Student: Which surface of the target, a GNAT family N-acetyltransferase from Absicoccus, does this nanobody cover?

The target sequence: MSLEVRKANVDDFPRVRYFYQYCEKHGDQVHTLEKINDDMLREAVENEKVYLCFQEDNLIGAMILKVEERKAWITHIAIHPAFFGRGILNMMVQYALDHLQANNITNVQLFIPEDNIQQANMFKNLGFKPGTGSWLEYLFEE

The starting nanobody: QVQLQESGGGLVQPGGSLRLSCAASGTSSRIIDAGWYRQAPGKERELVASINSSDILLYAESVEGRFTISRDNVKNTLYLQMNSLKPEDTAMYYCRDYERRSWGQGTQVTVSS

This is the structural model for those sequences.
């Protein structure tokens, strides 16, 4: 199987928006604290923060990189459900890590939900280590 | 303990072809998850192609259709077949072993008229 990786551009916005919506319903993602909305995604695409993976003309993977100074976060990573279990997530993340290293980023972080032990082990194999500290939430009633 | 050695670079005309090789040395070294990267002067190092343990191939858009990554598990060697070379492909090419997070020393590819 042969895949292609590139950054998203403004013309990709409708396709990327649809892909994230599809994966939210059917796919595994590395989630963040906030849901993707159109304004957030448009900003990410316009600022070249979105990385795409294609099989021919088919979009099968996407992720968002947020950078501040010398730190970066991998957020909103999604793989098409038909492509699970093939190590494609690892390949996209490794691509991102090497790209960020070349741009003098010294710290790359992501959030893994506590119950997703398989994804945590996958990122450990890529060289991620558990951070220090605890994740704490305050949830308001609706 | 594991050493990566790239070879096969050189000077070639636009439209020409080259085949790069990356050999790992060491008594128990194996290339499994690996890739090729390149760096032109004054530019960041970028992915060219990578391969994983399931033989999924990943290419940068700029080389898709022209370059082919492959792995020979018997020889423990990673290859990059480069066809239809362009001046923009001029760079130092590096192989990368992801499991050990190590780089080779690089081999120069120069595409000039």
């Amino acid at each position: 199987m042969s895949l292609e990786v590139r950054k998203a551009n403004v013309d990709d916005f409708p396709r990327v928006r649809y892909f994230y919506q599809y994966c939210e319903k059917h796919g595994d993602q590395v989630h963040t604290l906030e849901k993707i909305n159109d304004d957030m995604l448009r900003e990410a695409v316009e600022n070249e923060k979105v990385y795409l993976c294609f099989q021919e003309d088919n979009l099968i993977g996407a992720m968002i990189l947020k950078v501040e100074e010398r730190k970066a976060w991998i957020t909103h990573i999604a793989i098409h459900p038909a492509f699970f279990g093939r190590g494609i997530l690892n390949m996209m993340v490794q691509y991102a890590l090497d790209h960020l290293q070349a741009n003098n980023i010294t710290n790359v972080q992501l959030f893994i939900p506590e119950d997703n032990i398989q994804q945590a082990n996958m990122f450990k194999n890529l060289g991620f280590k558990p951070g220090t500290g605890s994740w704490l939430e305050y949830l308001f009633e609706e | 303990q594991v050493q990566l050695q790239e070879s096969g670079g050189g000077l070639v005309q636009p439209g020409g072809s080259l085949r790069l090789s990356c050999a790992a040395s060491g008594t128990s070294s194996r290339i499994i998850d690996a890739g090729w990267y390149r760096q032109a002067p004054g530019k960041e190092r970028e992915l060219v192609a990578s391969i994983n343990s399931s033989d999924i191939l990943l290419y940068a858009e700029s080389v898709e259709g022209r370059f082919t990554i492959s792995r020979d598990n018997v020889k423990n060697t990673l290859y990059l077949q480069m066809n239809s070379l362009k001046p923009e492909d001029t760079a130092m090419y590096y192989c990368r072993d992801y499991e050990r997070r190590s780089w080779g020393q690089g081999t120069q590819v120069t595409v000039s008229s």

Tutor: It covers the N-terminal strand and a neighboring helix. Numbering runs sequentially along each chain, not by an antibody scheme. Every structure and change in binding here is computed, not measured.

Student: The first trial changes the binder's I to L at position 51, Y to F at 59 and R to Y at 101. I51 grazes target M91, Y59 pairs its backbone with target L3 and V5, and R101 brushes target L126 and G127. Does this impair binding?

Tutor: Yes, predicted binding is impaired. The variant has no reliable placement, and no single mutation can be blamed.

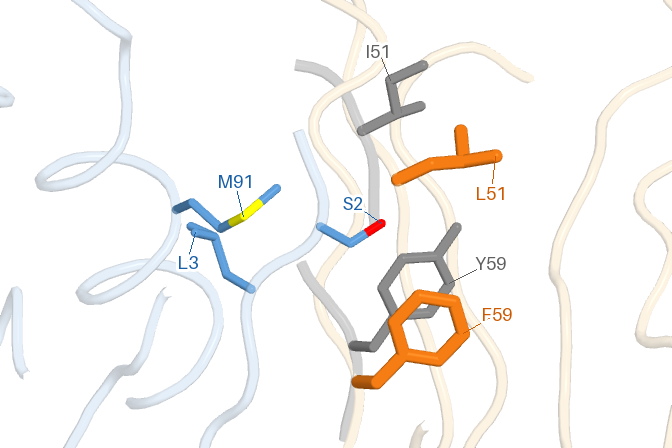
Y59F and I51L near target S2, L3 and M91, with old side chains gray, new ones orange and target residues blue. Only one of the repeated predictions is pictured each time, with dashes for its possible hydrogen bonds; the text follows the consensus of the predictions, so the two can differ.

Student: Is S to I at 50, R to W at 96 and Y to N at 98 an improvement? S50 skims target M91, R96 salt-bridges target D98, and binder Y98 rests on target Q94.

Tutor: No, a predicted regression, with the pose uncertain. Tryptophan cannot make that salt bridge, which may contribute.

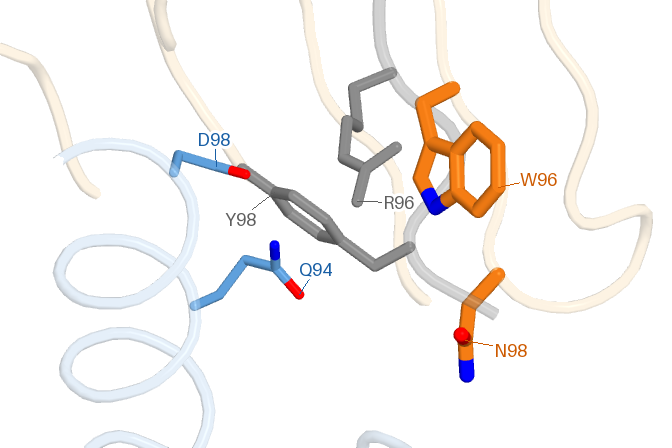
Y98N and R96W beside target Q94 and D98.

Student: In CDR2, I56 contacts target M1, L3, R86 and M91, while L57 pairs its backbone with M1 and L3. Do I to Y at 56 and L to V at 57 strengthen or weaken the complex?

Tutor: They are predicted to weaken it, leaving no dependable pose. Tyrosine may be too bulky there, but it is not tested alone.

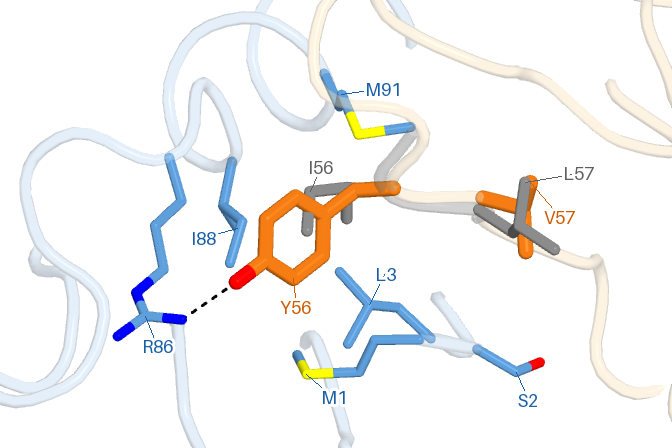
I56Y and L57V near target M1, L3, R86 and M91.

Student: Binder N52 hydrogen-bonds to target R86's backbone and lies against M91. Does N to F at 52 tend to improve or spoil binding?

Tutor: It spoils predicted binding badly, and no clear pose emerges. Phenylalanine cannot make that hydrogen bond, and in this sequence perhaps nothing compensates.

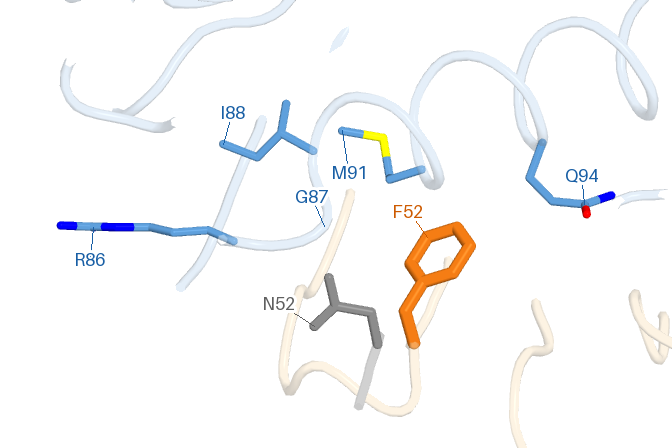
N52F among target R86, M91 and Q94.

Student: Binder S54 only brushes target R86. Does S to N at 54 give a stronger binder than the starting design?

Tutor: Yes, stronger by prediction, so it carries forward. N54 packs against R86 and hydrogen-bonds to its backbone, probably because the amide reaches farther. Binder R101 also gains a hydrogen bond to target L126's backbone.

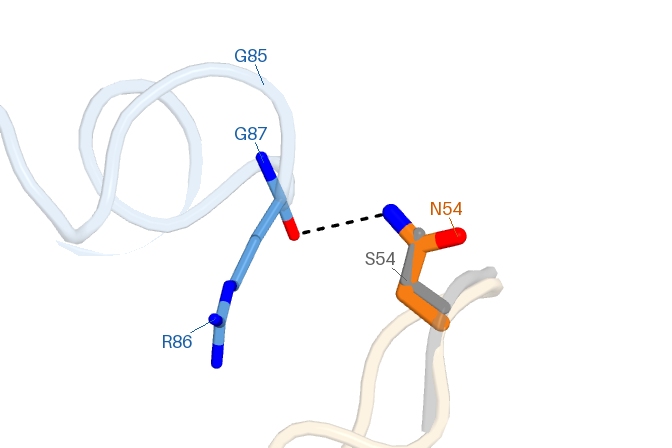
S54N beside target G85, R86 and G87.

Student: Do S to G at 28 and Y to F at 98 impair binding? S28, in CDR1, has no lasting contact, and binder Y98 lies against target Q94.

Tutor: Yes, predicted binding is severely impaired, with no settled pose. Glycine could loosen the loop, or the missing hydroxyl could matter; the contacts don't say.

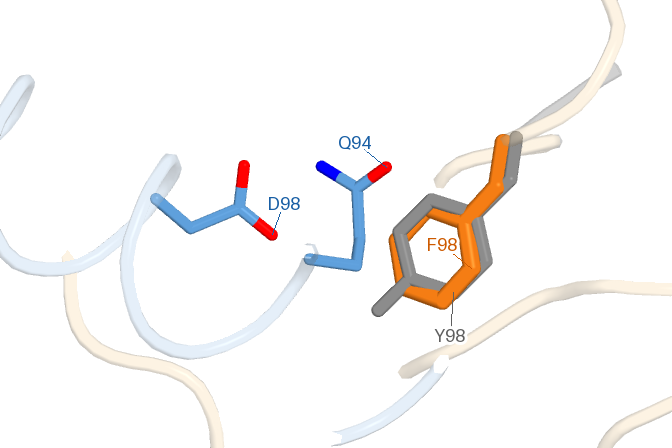
Y98F, laid onto the earlier design's pose, near target Q94 and D98.

Student: What about D to R at 33, N to F at 52 and D to G at 55? D33 has no stable contact, N52 meets target R86 and M91, and D55 grazes target M1. Is this an improvement?

Tutor: Yes, a predicted improvement, and all three join N54 in the best design so far. R33 packs on target Q94 and salt-bridges D98, F52 covers M91 and Q94, and G55 still grazes M1. Binder L58 gains target Y95, while binder Y37 loses D98 and N54 loses its hydrogen bond. F52 fared badly on its own, so its value seems to depend on its neighbors, possibly R33 anchoring the same helix.

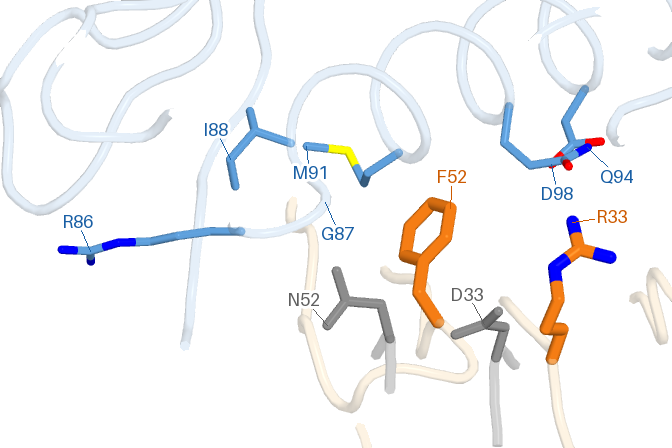
N52F and D33R against target M91, Q94 and D98.

Student: Do R to L at 33 and L to E at 57 strengthen or weaken the complex? R33 holds target Q94 and D98, and L57 pairs with the target's strand.

Tutor: They weaken the modelled complex greatly, and its placement becomes uncertain. Leucine gives up the salt bridge, a plausible cause, though glutamate may share the blame.

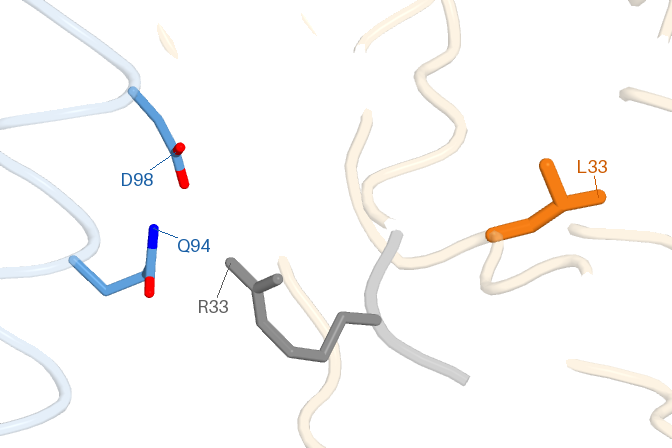
R33L, laid onto the earlier design's pose, near target Q94 and D98.

Student: Binder L58 nestles among target L3, E4, V5, M91 and Y95. Does L to Q at 58 improve or spoil binding?

Tutor: It spoils predicted binding severely, leaving no trustworthy pose. This largely hydrophobic patch between strand and helix probably resists burying a polar amide.

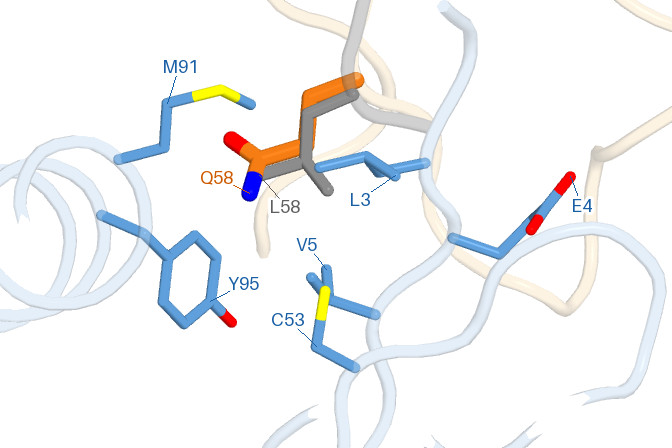
L58Q among target L3, V5, M91 and Y95.

Student: With F to M at 52 and L to V at 57, is the binder stronger than the best design so far? F52 covers target M91 and Q94, and L57 pairs with M1 and L3.

Tutor: No, it is predicted to be much weaker. Both new residues keep those contacts, so the contacts don't explain it.

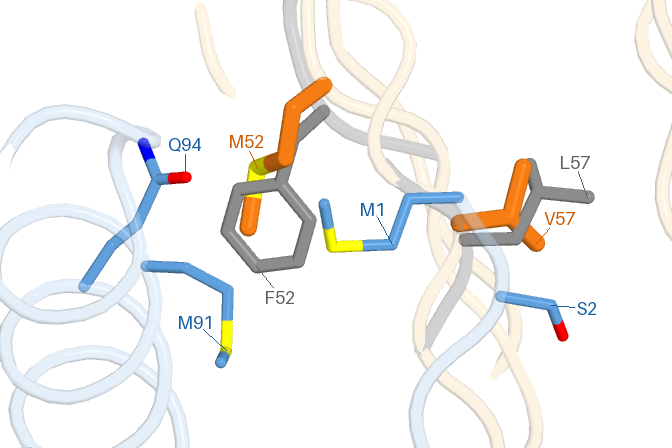
L57V and F52M near target M1, S2, M91 and Q94.

Student: Does F to V at 52, alone, impair binding at that spot on target M91 and Q94?

Tutor: Yes, computed binding is impaired. V52 reaches M91 but not Q94, binder I56 loses M91, and binder R96 replaces R33 in the salt bridge to target D98. Valine is probably too small to fill the ring's space.

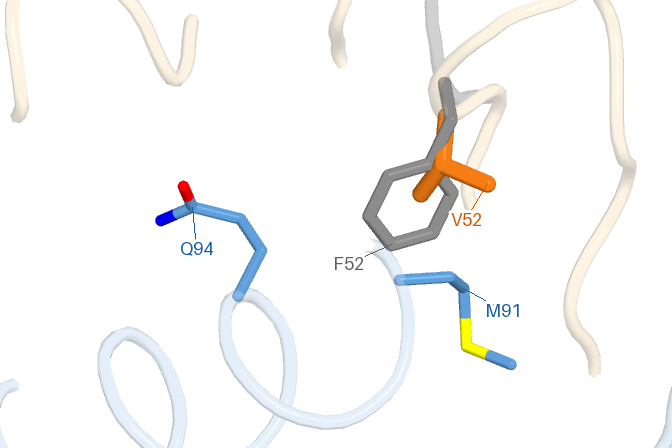
F52V beside target M91 and Q94.

Student: Binder Y59 makes backbone hydrogen bonds with target L3 and V5. Is Y to S at 59 an improvement?

Tutor: No, predicted binding is about the same, and Y59 stays. Serine keeps both bonds, suggesting that the main chain does the work here.

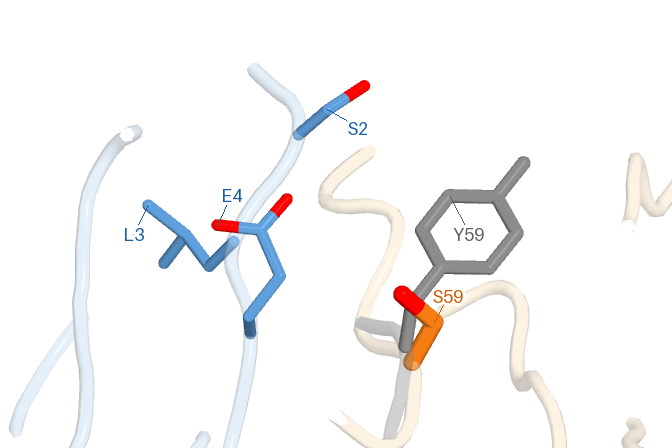
Y59S alongside target S2, L3 and E4.

Student: Binder N54 now just skims target R86 and G87. Does N to Y at 54 strengthen or weaken the complex?

Tutor: It weakens it sharply in the prediction, with no convincing pose. A large ring may not fit beside this target loop.

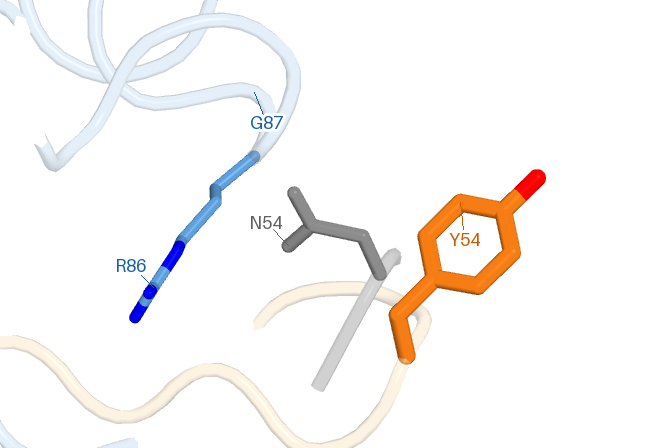
N54Y, laid onto the earlier design's pose, near target R86 and G87.

Student: Do G to S at 55 and L to Y at 58 improve or spoil binding? G55 grazes target M1, and L58 fills the patch between strand and helix.

Tutor: They spoil predicted binding badly, and the pose is unresolved. Tyrosine may crowd the patch, or the loop may need glycine's flexibility.

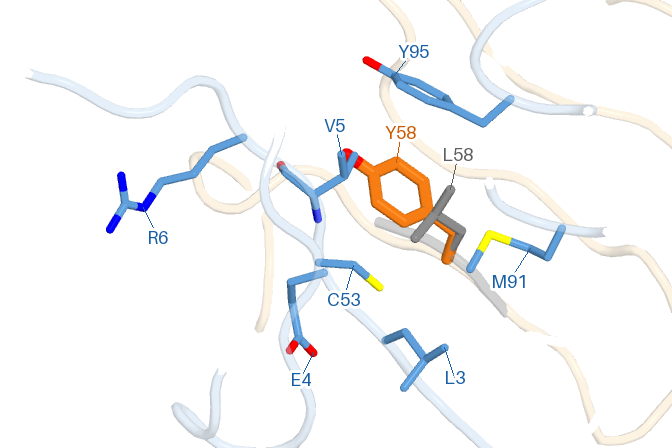
L58Y, laid onto the earlier design's pose, among target L3, V5, M91 and Y95.

Student: Do F to V at 52, L to W at 57 and L to V at 58 make a stronger binder? The old residues lie on the target's helix, along its strand and between the two, respectively.

Tutor: No, a far weaker one by prediction. W57 keeps the backbone pairing and adds packing on target M1, but V52 hardly reaches M91, and V58 retains only V5 and M91. Shrinking both side chains probably leaves the interface underfilled.

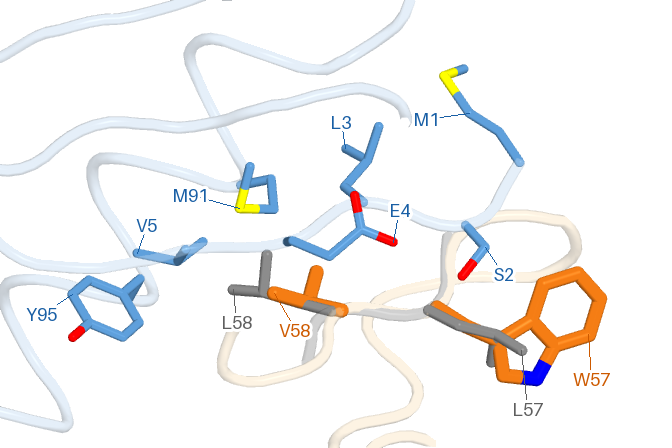
L58V and L57W near target M1, L3, V5, M91 and Y95.

Student: Do I to P at 32 and Y to S at 98 impair binding? I32 has no persistent contact, and binder Y98, in CDR3, now rests on target D98.

Tutor: No, they improve predicted binding, and both are kept. P32 still makes no lasting contact and S98 only brushes target D98, but binder R96 gains a salt bridge to it. Serine may make room, or proline may stiffen CDR1; neither is tested alone.

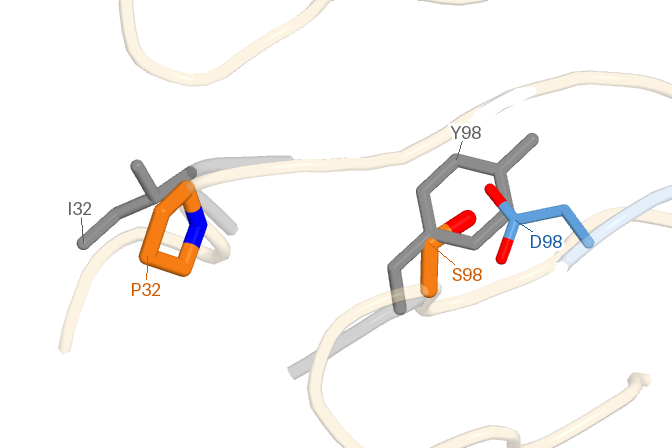
Y98S and I32P with target D98.

Student: Which design is best overall?

Tutor: This last one, carrying P32, R33, F52, N54, G55 and S98. Its predicted binding is far better than the start's, with a confidently modelled interface.

Its sequence: QVQLQESGGGLVQPGGSLRLSCAASGTSSRIPRAGWYRQAPGKERELVASIFSNGILLYAESVEGRFTISRDNVKNTLYLQMNSLKPEDTAMYYCRDSERRSWGQGTQVTVSS

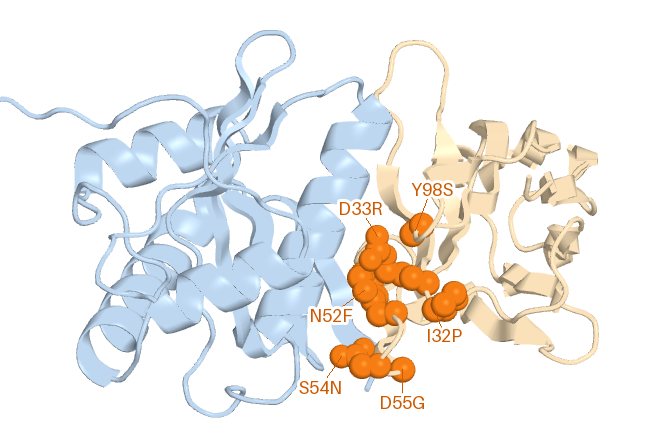
The final complex, with target pale blue, binder pale orange and side chains differing from the start as orange spheres.

Student: What does this target want from a binder?

Tutor: The predictions favor backbone pairing from binder positions 57 and 59 to target M1, L3 and V5, with 59 tolerating serine. They favor hydrophobic cover for target M91: isoleucine at 56, leucine at 58, and phenylalanine at 52 when accompanied by R33, N54 and G55. Arginines at 33 and 96 meet target D98, while framework E44 and E61 complement target K7 and R6. They argue against glutamine at 58, valine at 52 and tyrosine at 54. Replacing L57 or either arginine also looks risky, though those mutations only ever come with others.